# A helical minibinder against an Oleiphilus polyketide cyclase

The starting design was a 74-residue, three-helix minibinder that laid its second and third helices against a helix and neighboring loops of a polyketide cyclase from unclassified Oleiphilus. All structures and binding effects described here were computed, and would need confirming by experiment.

Target sequence: MSVNTIKMKQIFNAPVSEVFATLSDHNTFGKICGINMSRVVDGADGANGLGSVREIKIGILPGFEETITEFKPDEFIQYKITKGSPIKNHVGELRFSEEGGATTLDYTIELESKIPLTTSIISKGLEQGISKGLQKYAQSL

Starting binder: DEEDEEAEELFGELMSKVAEKLAEYDEDEEEVAEVLRWLFAMFKNMYKQNGMDPEEIREIVEEALEEFDEEVAQ

The target helix offered a hydrophobic ridge of Leu117, Ile121 and Ile122, with Ile121 surrounded by the binder's Leu39, Phe43, Ile60, Val61 and Ala64. Binder Trp38 lay among the target's Ile58, Leu61, Phe64, Pro86 and Ile87. Binder glutamates paired with target Lys114, Lys124 and Lys132. This design was the first template, the best design so far on which each variant was built.

## The target helix and the adjoining loop

The first variant changed isoleucine 60 and glutamate 67 to methionine. Ile60 had touched target Ile121, Lys124 and Gln128, while Glu67 had formed a salt bridge with Lys124. Computed binding went down sharply. Met60 met Lys124 and Gly125 but left Ile121, and Met67 only grazed Lys124. Either the altered packing or the lost charge pair could have been responsible.

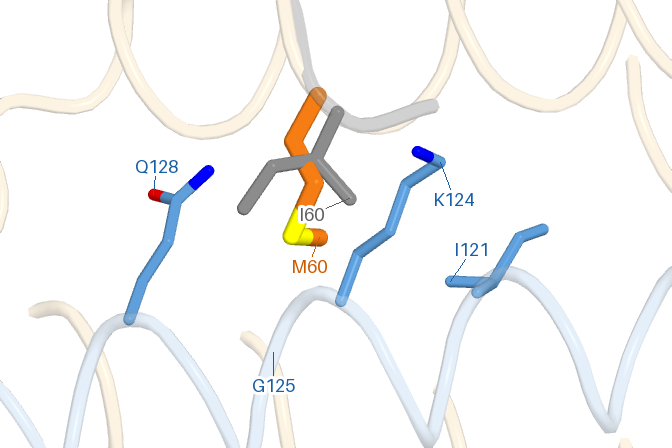
Isoleucine 60 to methionine beside target Ile121, Lys124 and Gln128, with the old side chain gray, the new one orange and target residues blue. Here and below, any dashes link polar atoms that lie close in one sampled model; the discussion ignores those that don't recur across predictions.

Isoleucine 60 to alanine altered the same site alone, and was strongly disfavored by the calculation. Alanine kept only the contact with target Lys124. Although binder Val18 now reached Ile121, it apparently could not replace the missing bulk.

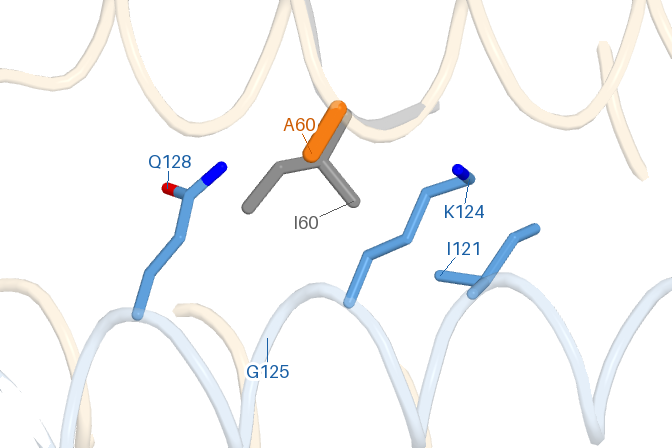
Isoleucine 60 to alanine, with target Ile121, Lys124 and Gln128.

Next came asparagine 50 to aspartate with glutamate 67 to threonine. Asn50 had hydrogen-bonded to the backbone of target Cys33 and touched Gly129; Glu67 had paired with Lys124. The variant was predicted to bind far more weakly. Both polar interactions disappeared. Aspartate normally cannot donate a hydrogen bond as asparagine does, and threonine is short and uncharged, so both may have contributed.

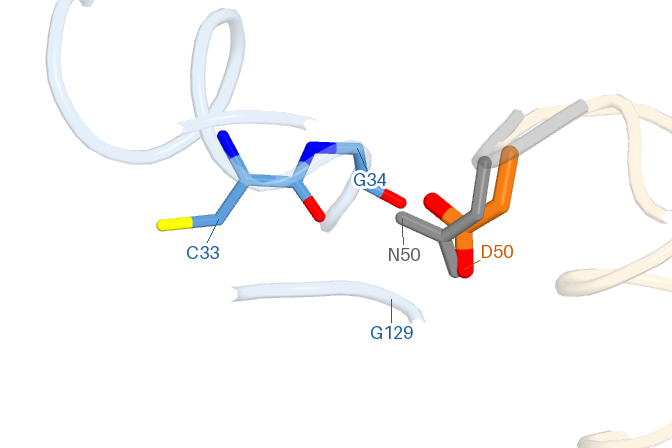
Asparagine 50 to aspartate near target Cys33, Gly34 and Gly129.

Leucine 39 to phenylalanine was combined with methionine 46 to lysine. The leucine had rested on target Thr118, Ile121 and Ile122, the methionine on Gly125. This pair was computed to be highly unfavorable. Phe39 lost Thr118, Lys46 turned toward target Gly34 and Ile35, and binder Met42, Phe43 and Asn45 each lost an interaction. A bulky ring, a charge in a nonpolar patch, or both probably unsettled the second helix's fit.

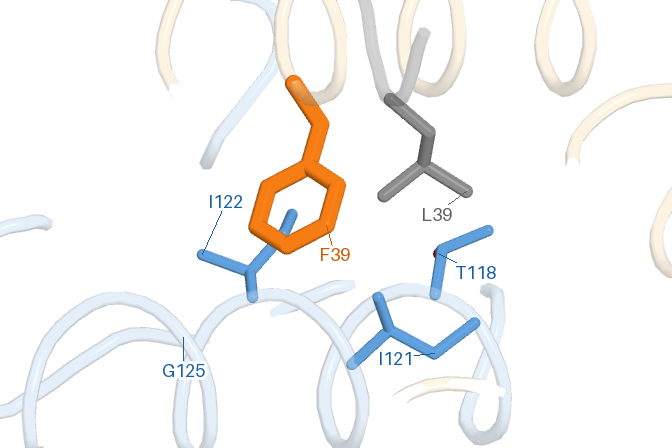
Leucine 39 to phenylalanine against target Thr118, Ile121 and Ile122.

Asparagine 45, which had hydrogen-bonded to the backbone of target Gly34, was then changed to histidine. Computed binding went down. Histidine preserved that bond, but binder Asn50 lost its own to target Cys33, suggesting an indirect cost.

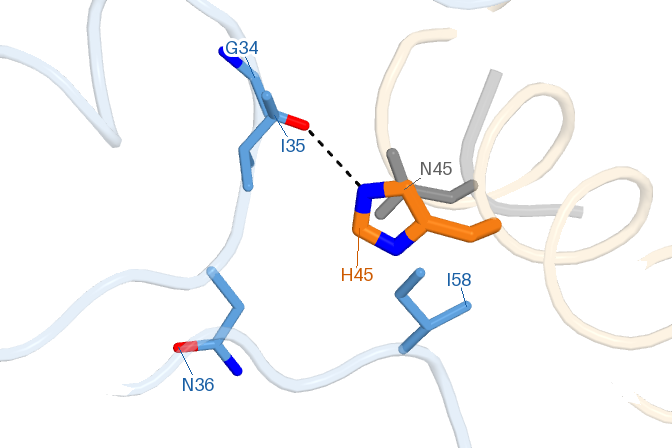
Asparagine 45 to histidine beside target Gly34, Ile35 and Ile58.

Asparagine 50 to methionine replaced the amide lying between target Cys33 and Gly129. This variant was predicted to bind more tightly and became the template. Methionine gave up the hydrogen bond but nestled against target Gly34, Ile35, Leu126 and Gly129, while binder Met42 and Asn45 gained contact with target Ile58. A flexible nonpolar chain seemed to fill the space between loop and helix better.

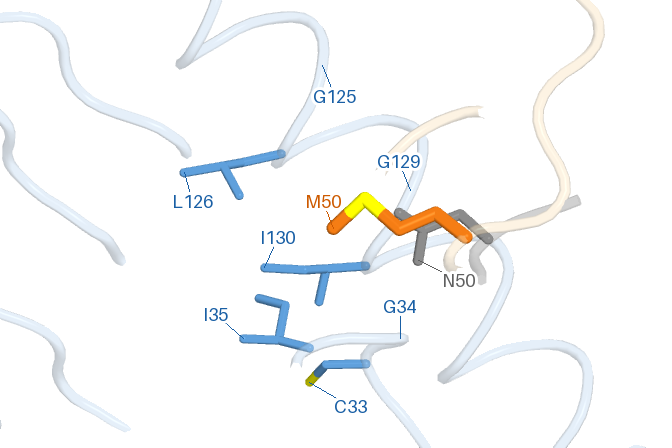
Asparagine 50 to methionine among target Cys33, Gly34, Ile35, Leu126 and Gly129.

## The ridge at Leu117 and Ile121

On the Met50 template, lysine 21 to leucine accompanied isoleucine 60 to tryptophan. Lys21 had leaned on target Leu117, and Ile60 on Ile121, Lys124 and Gln128. The calculation heavily disfavored the pair. Both new residues kept those partners, and tryptophan added Gly125, but binder Met42 and Asn45 lost target Ile58. The large ring may have shifted the binder, though its effect was not isolated.

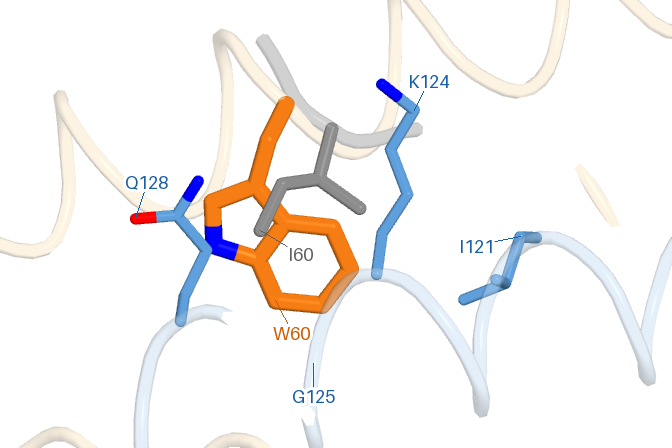
Isoleucine 60 to tryptophan, with target Ile121, Lys124, Gly125 and Gln128.

Alanine 64 to serine and phenylalanine 68 to tyrosine added hydroxyls to residues touching target Ile121 and Leu117, respectively. Computed binding was essentially unchanged, and the template stayed. Both contacts survived, and Ser64 hydrogen-bonded to target Ser120, perhaps gaining little over bonding to water.

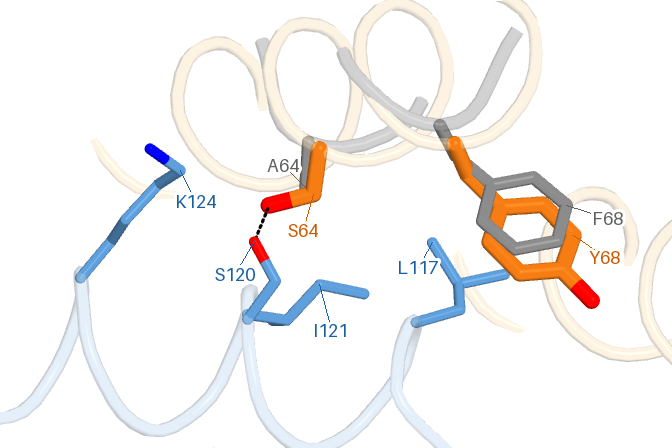
Alanine 64 to serine and phenylalanine 68 to tyrosine along target Leu117, Ser120 and Ile121.

## The flanking loops and lysines

Valine 32 to leucine was paired with alanine 41 to isoleucine. Val32 had just brushed target Ile115, whereas Ala41 had sat against target Ile58 and Leu61. Computed binding fell steeply. Leu32 made no lasting contact. Ile41 added the target's Ile60, but binder Trp38 lost target Phe64, and binder Asn45 and Gln49 both lost target Gly34. Extra bulk at position 41 may have propped the surfaces apart.

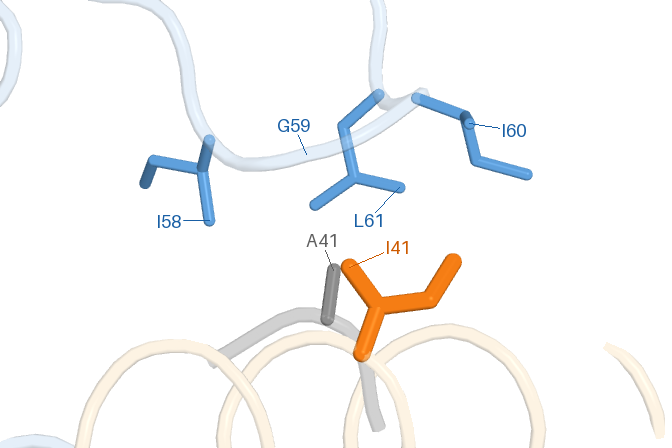
Alanine 41 to isoleucine facing the target loop from Ile58 to Leu61.

Glutamates 31 and 67, which had engaged target Lys114 and Lys124, were both shortened to aspartate. The change was computed to be unfavorable. Each aspartate formed a salt bridge, so local contacts did not explain the result, although some packing on target Ile58 and Lys132 was lost elsewhere.

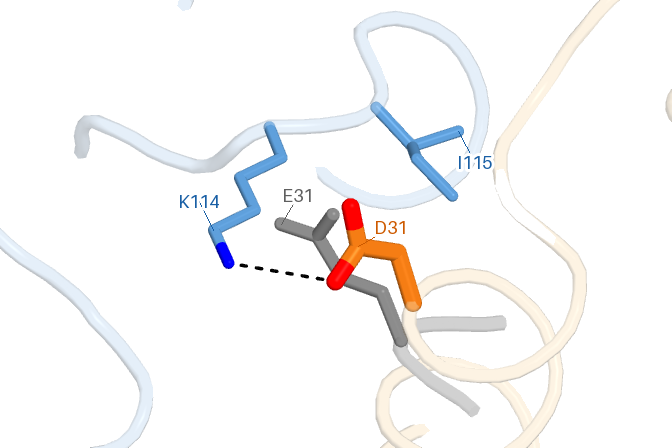
Glutamate 31 to aspartate near target Lys114 and Ile115.

Another variant took alanine 41 to methionine, beside target Ile58 and Leu61, and valine 61 to glutamine, where the valine had touched target Ile121. It was predicted to bind much more weakly. The binder could not be placed reliably, leaving no contacts to interpret. Crowding at position 41 and a polar group on the hydrophobic ridge were both plausible causes.

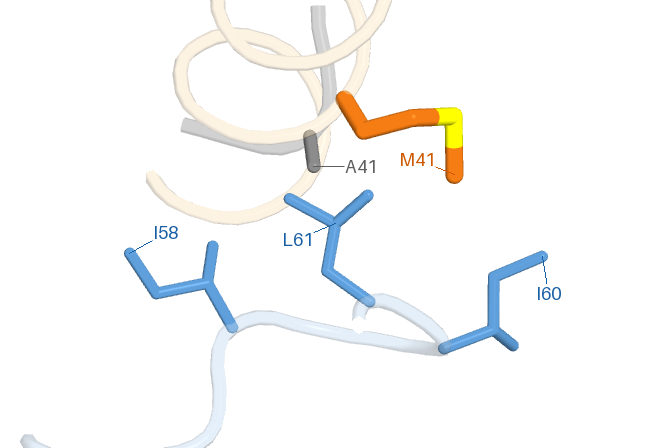
Alanine 41 to methionine, with target Ile58, Ile60 and Leu61.

## The two ends of the target helix

Methionine 52, in a binder loop touching target Gln128 and Lys132, was changed to leucine. The calculation showed no clear preference, so methionine stayed. Leucine touched Gln128 and Gly129, and the backbone of binder Gly51 bonded to Lys132, apparently an even trade.

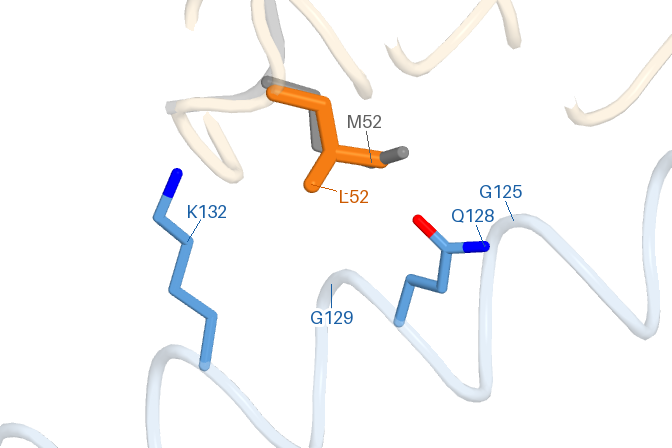
Methionine 52 to leucine near target Gln128, Gly129 and Lys132.

Valine 35 to alanine was then combined with alanine 64 to serine. Val35 had contacted target Ile115 and Thr118, and Ala64 had contacted Ile121. Computed binding went up, and both substitutions entered the template. Those contacts persisted, Ser64 again bonded to Ser120, and binder Met52 gained Gly129. Serine's earlier neutral showing beside Tyr68 hinted that the smaller residue at 35 mattered, but neither substitution was tested alone.

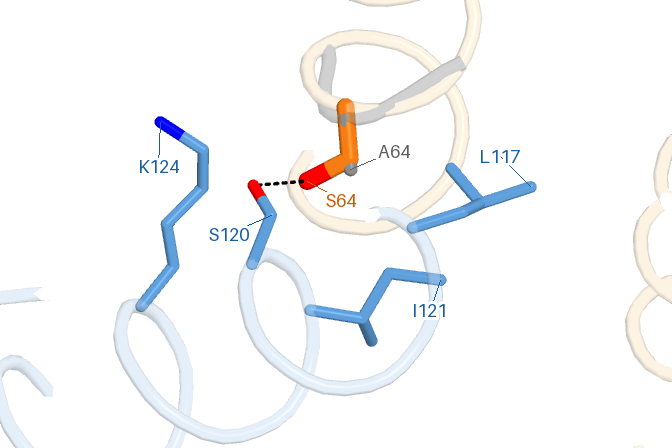
Alanine 64 to serine beside target Ser120 and Ile121.

Methionine 52 to leucine recurred on this template, where methionine lay against target Gln128 and Gly129. Predicted binding held level, and the substitution was not kept. Leucine added Lys132, and binder Met50 picked up Leu126, a contact that came and went between models.

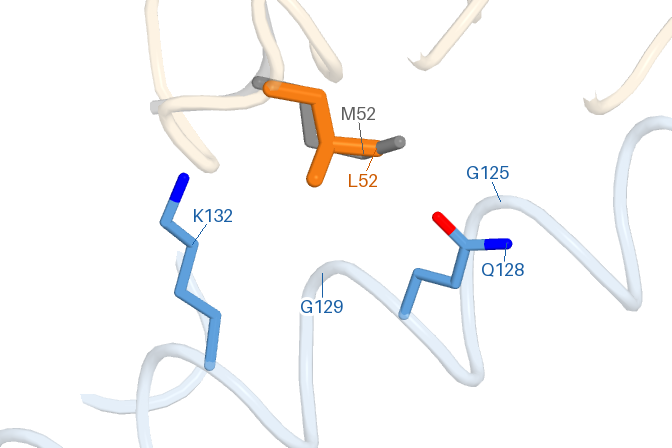
Methionine 52 to leucine, with target Gly125, Gln128, Gly129 and Lys132.

Glutamine 49 to asparagine, at a contact with target Gly34, was tried together with methionine 52 to leucine. This was computed to be about neutral, leaving the template unchanged. Asn49 still reached the glycine and Leu52 touched only Gln128, suggesting a tolerant edge of the interface.

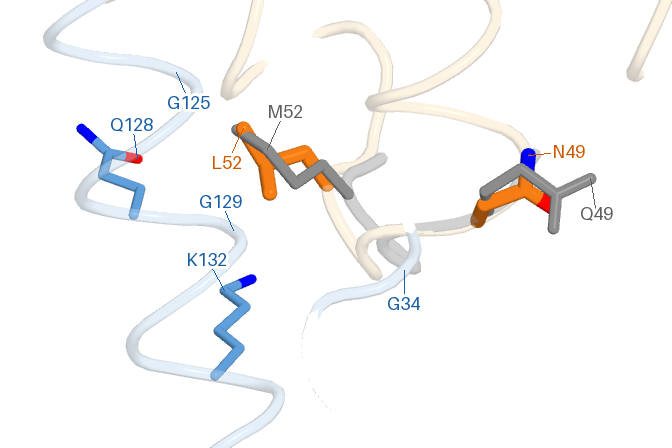
Glutamine 49 to asparagine and methionine 52 to leucine near target Gly34 and Gln128.

Asparagine 45 to histidine was also combined with methionine 52 to leucine; Asn45 had bonded to target Gly34 and touched target Ile58. Computed binding stayed about the same, and neither was adopted. His45 kept both interactions, Leu52 met Gln128 and Lys132, and binder Gln49 lost its glycine contact. Histidine may have been tolerated this time because there was no longer an Asn50 hydrogen bond to disturb.

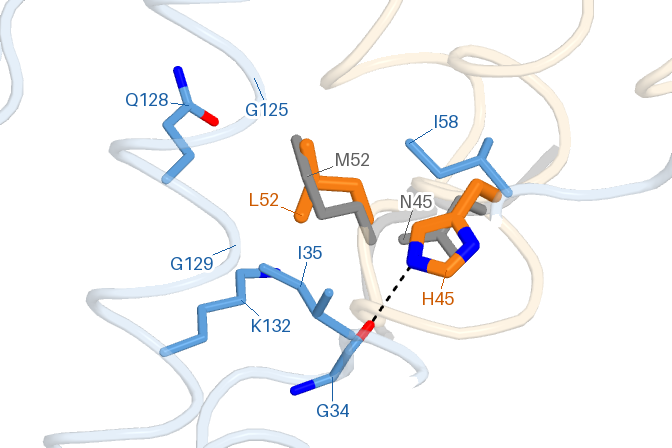
Asparagine 45 to histidine and methionine 52 to leucine, with target Gly34, Ile58, Gln128 and Lys132.

## The whole interface

The best design carried valine 35 to alanine, asparagine 50 to methionine and alanine 64 to serine. It was predicted to bind far more tightly than the start, with a confidently modelled interface.

Final binder: DEEDEEAEELFGELMSKVAEKLAEYDEDEEEVAEALRWLFAMFKNMYKQMGMDPEEIREIVEESLEEFDEEVAQ

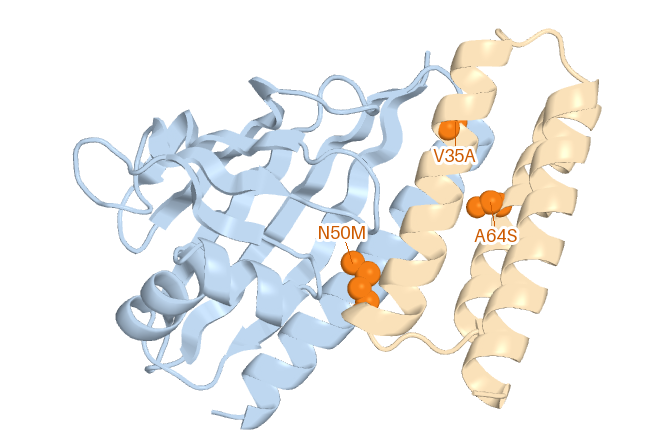
The final complex, with the target pale blue, the binder pale orange and its substituted Ala35, Met50 and Ser64 side chains as orange spheres.

The predictions favored a close-fitting hydrophobic face. Binder Leu39, Phe43, Ile60 and Val61 surrounded target Ile121, while binder Leu22, Leu65 and Phe68 covered Leu117. Binder Trp38 lay against target Leu61, Phe64 and Pro86, and binder Met46 over Gly125. Single substitutions gave the clearest preferences: isoleucine over alanine at 60, and methionine over asparagine at 50. Paired substitutions pointed more tentatively to small residues at 35 and 41, serine or alanine at 64, and full-length glutamates at 31 and 67 facing the target's lysines. Binder positions 49 and 52 accepted conservative replacements.

The calculation disfavored variants that enlarged positions 39, 41 or 60, put charged or polar groups at 46 or 61, or replaced Glu67, although each such change came with a second substitution. An added contact was a poor guide by itself, particularly when packing elsewhere along the second helix was lost.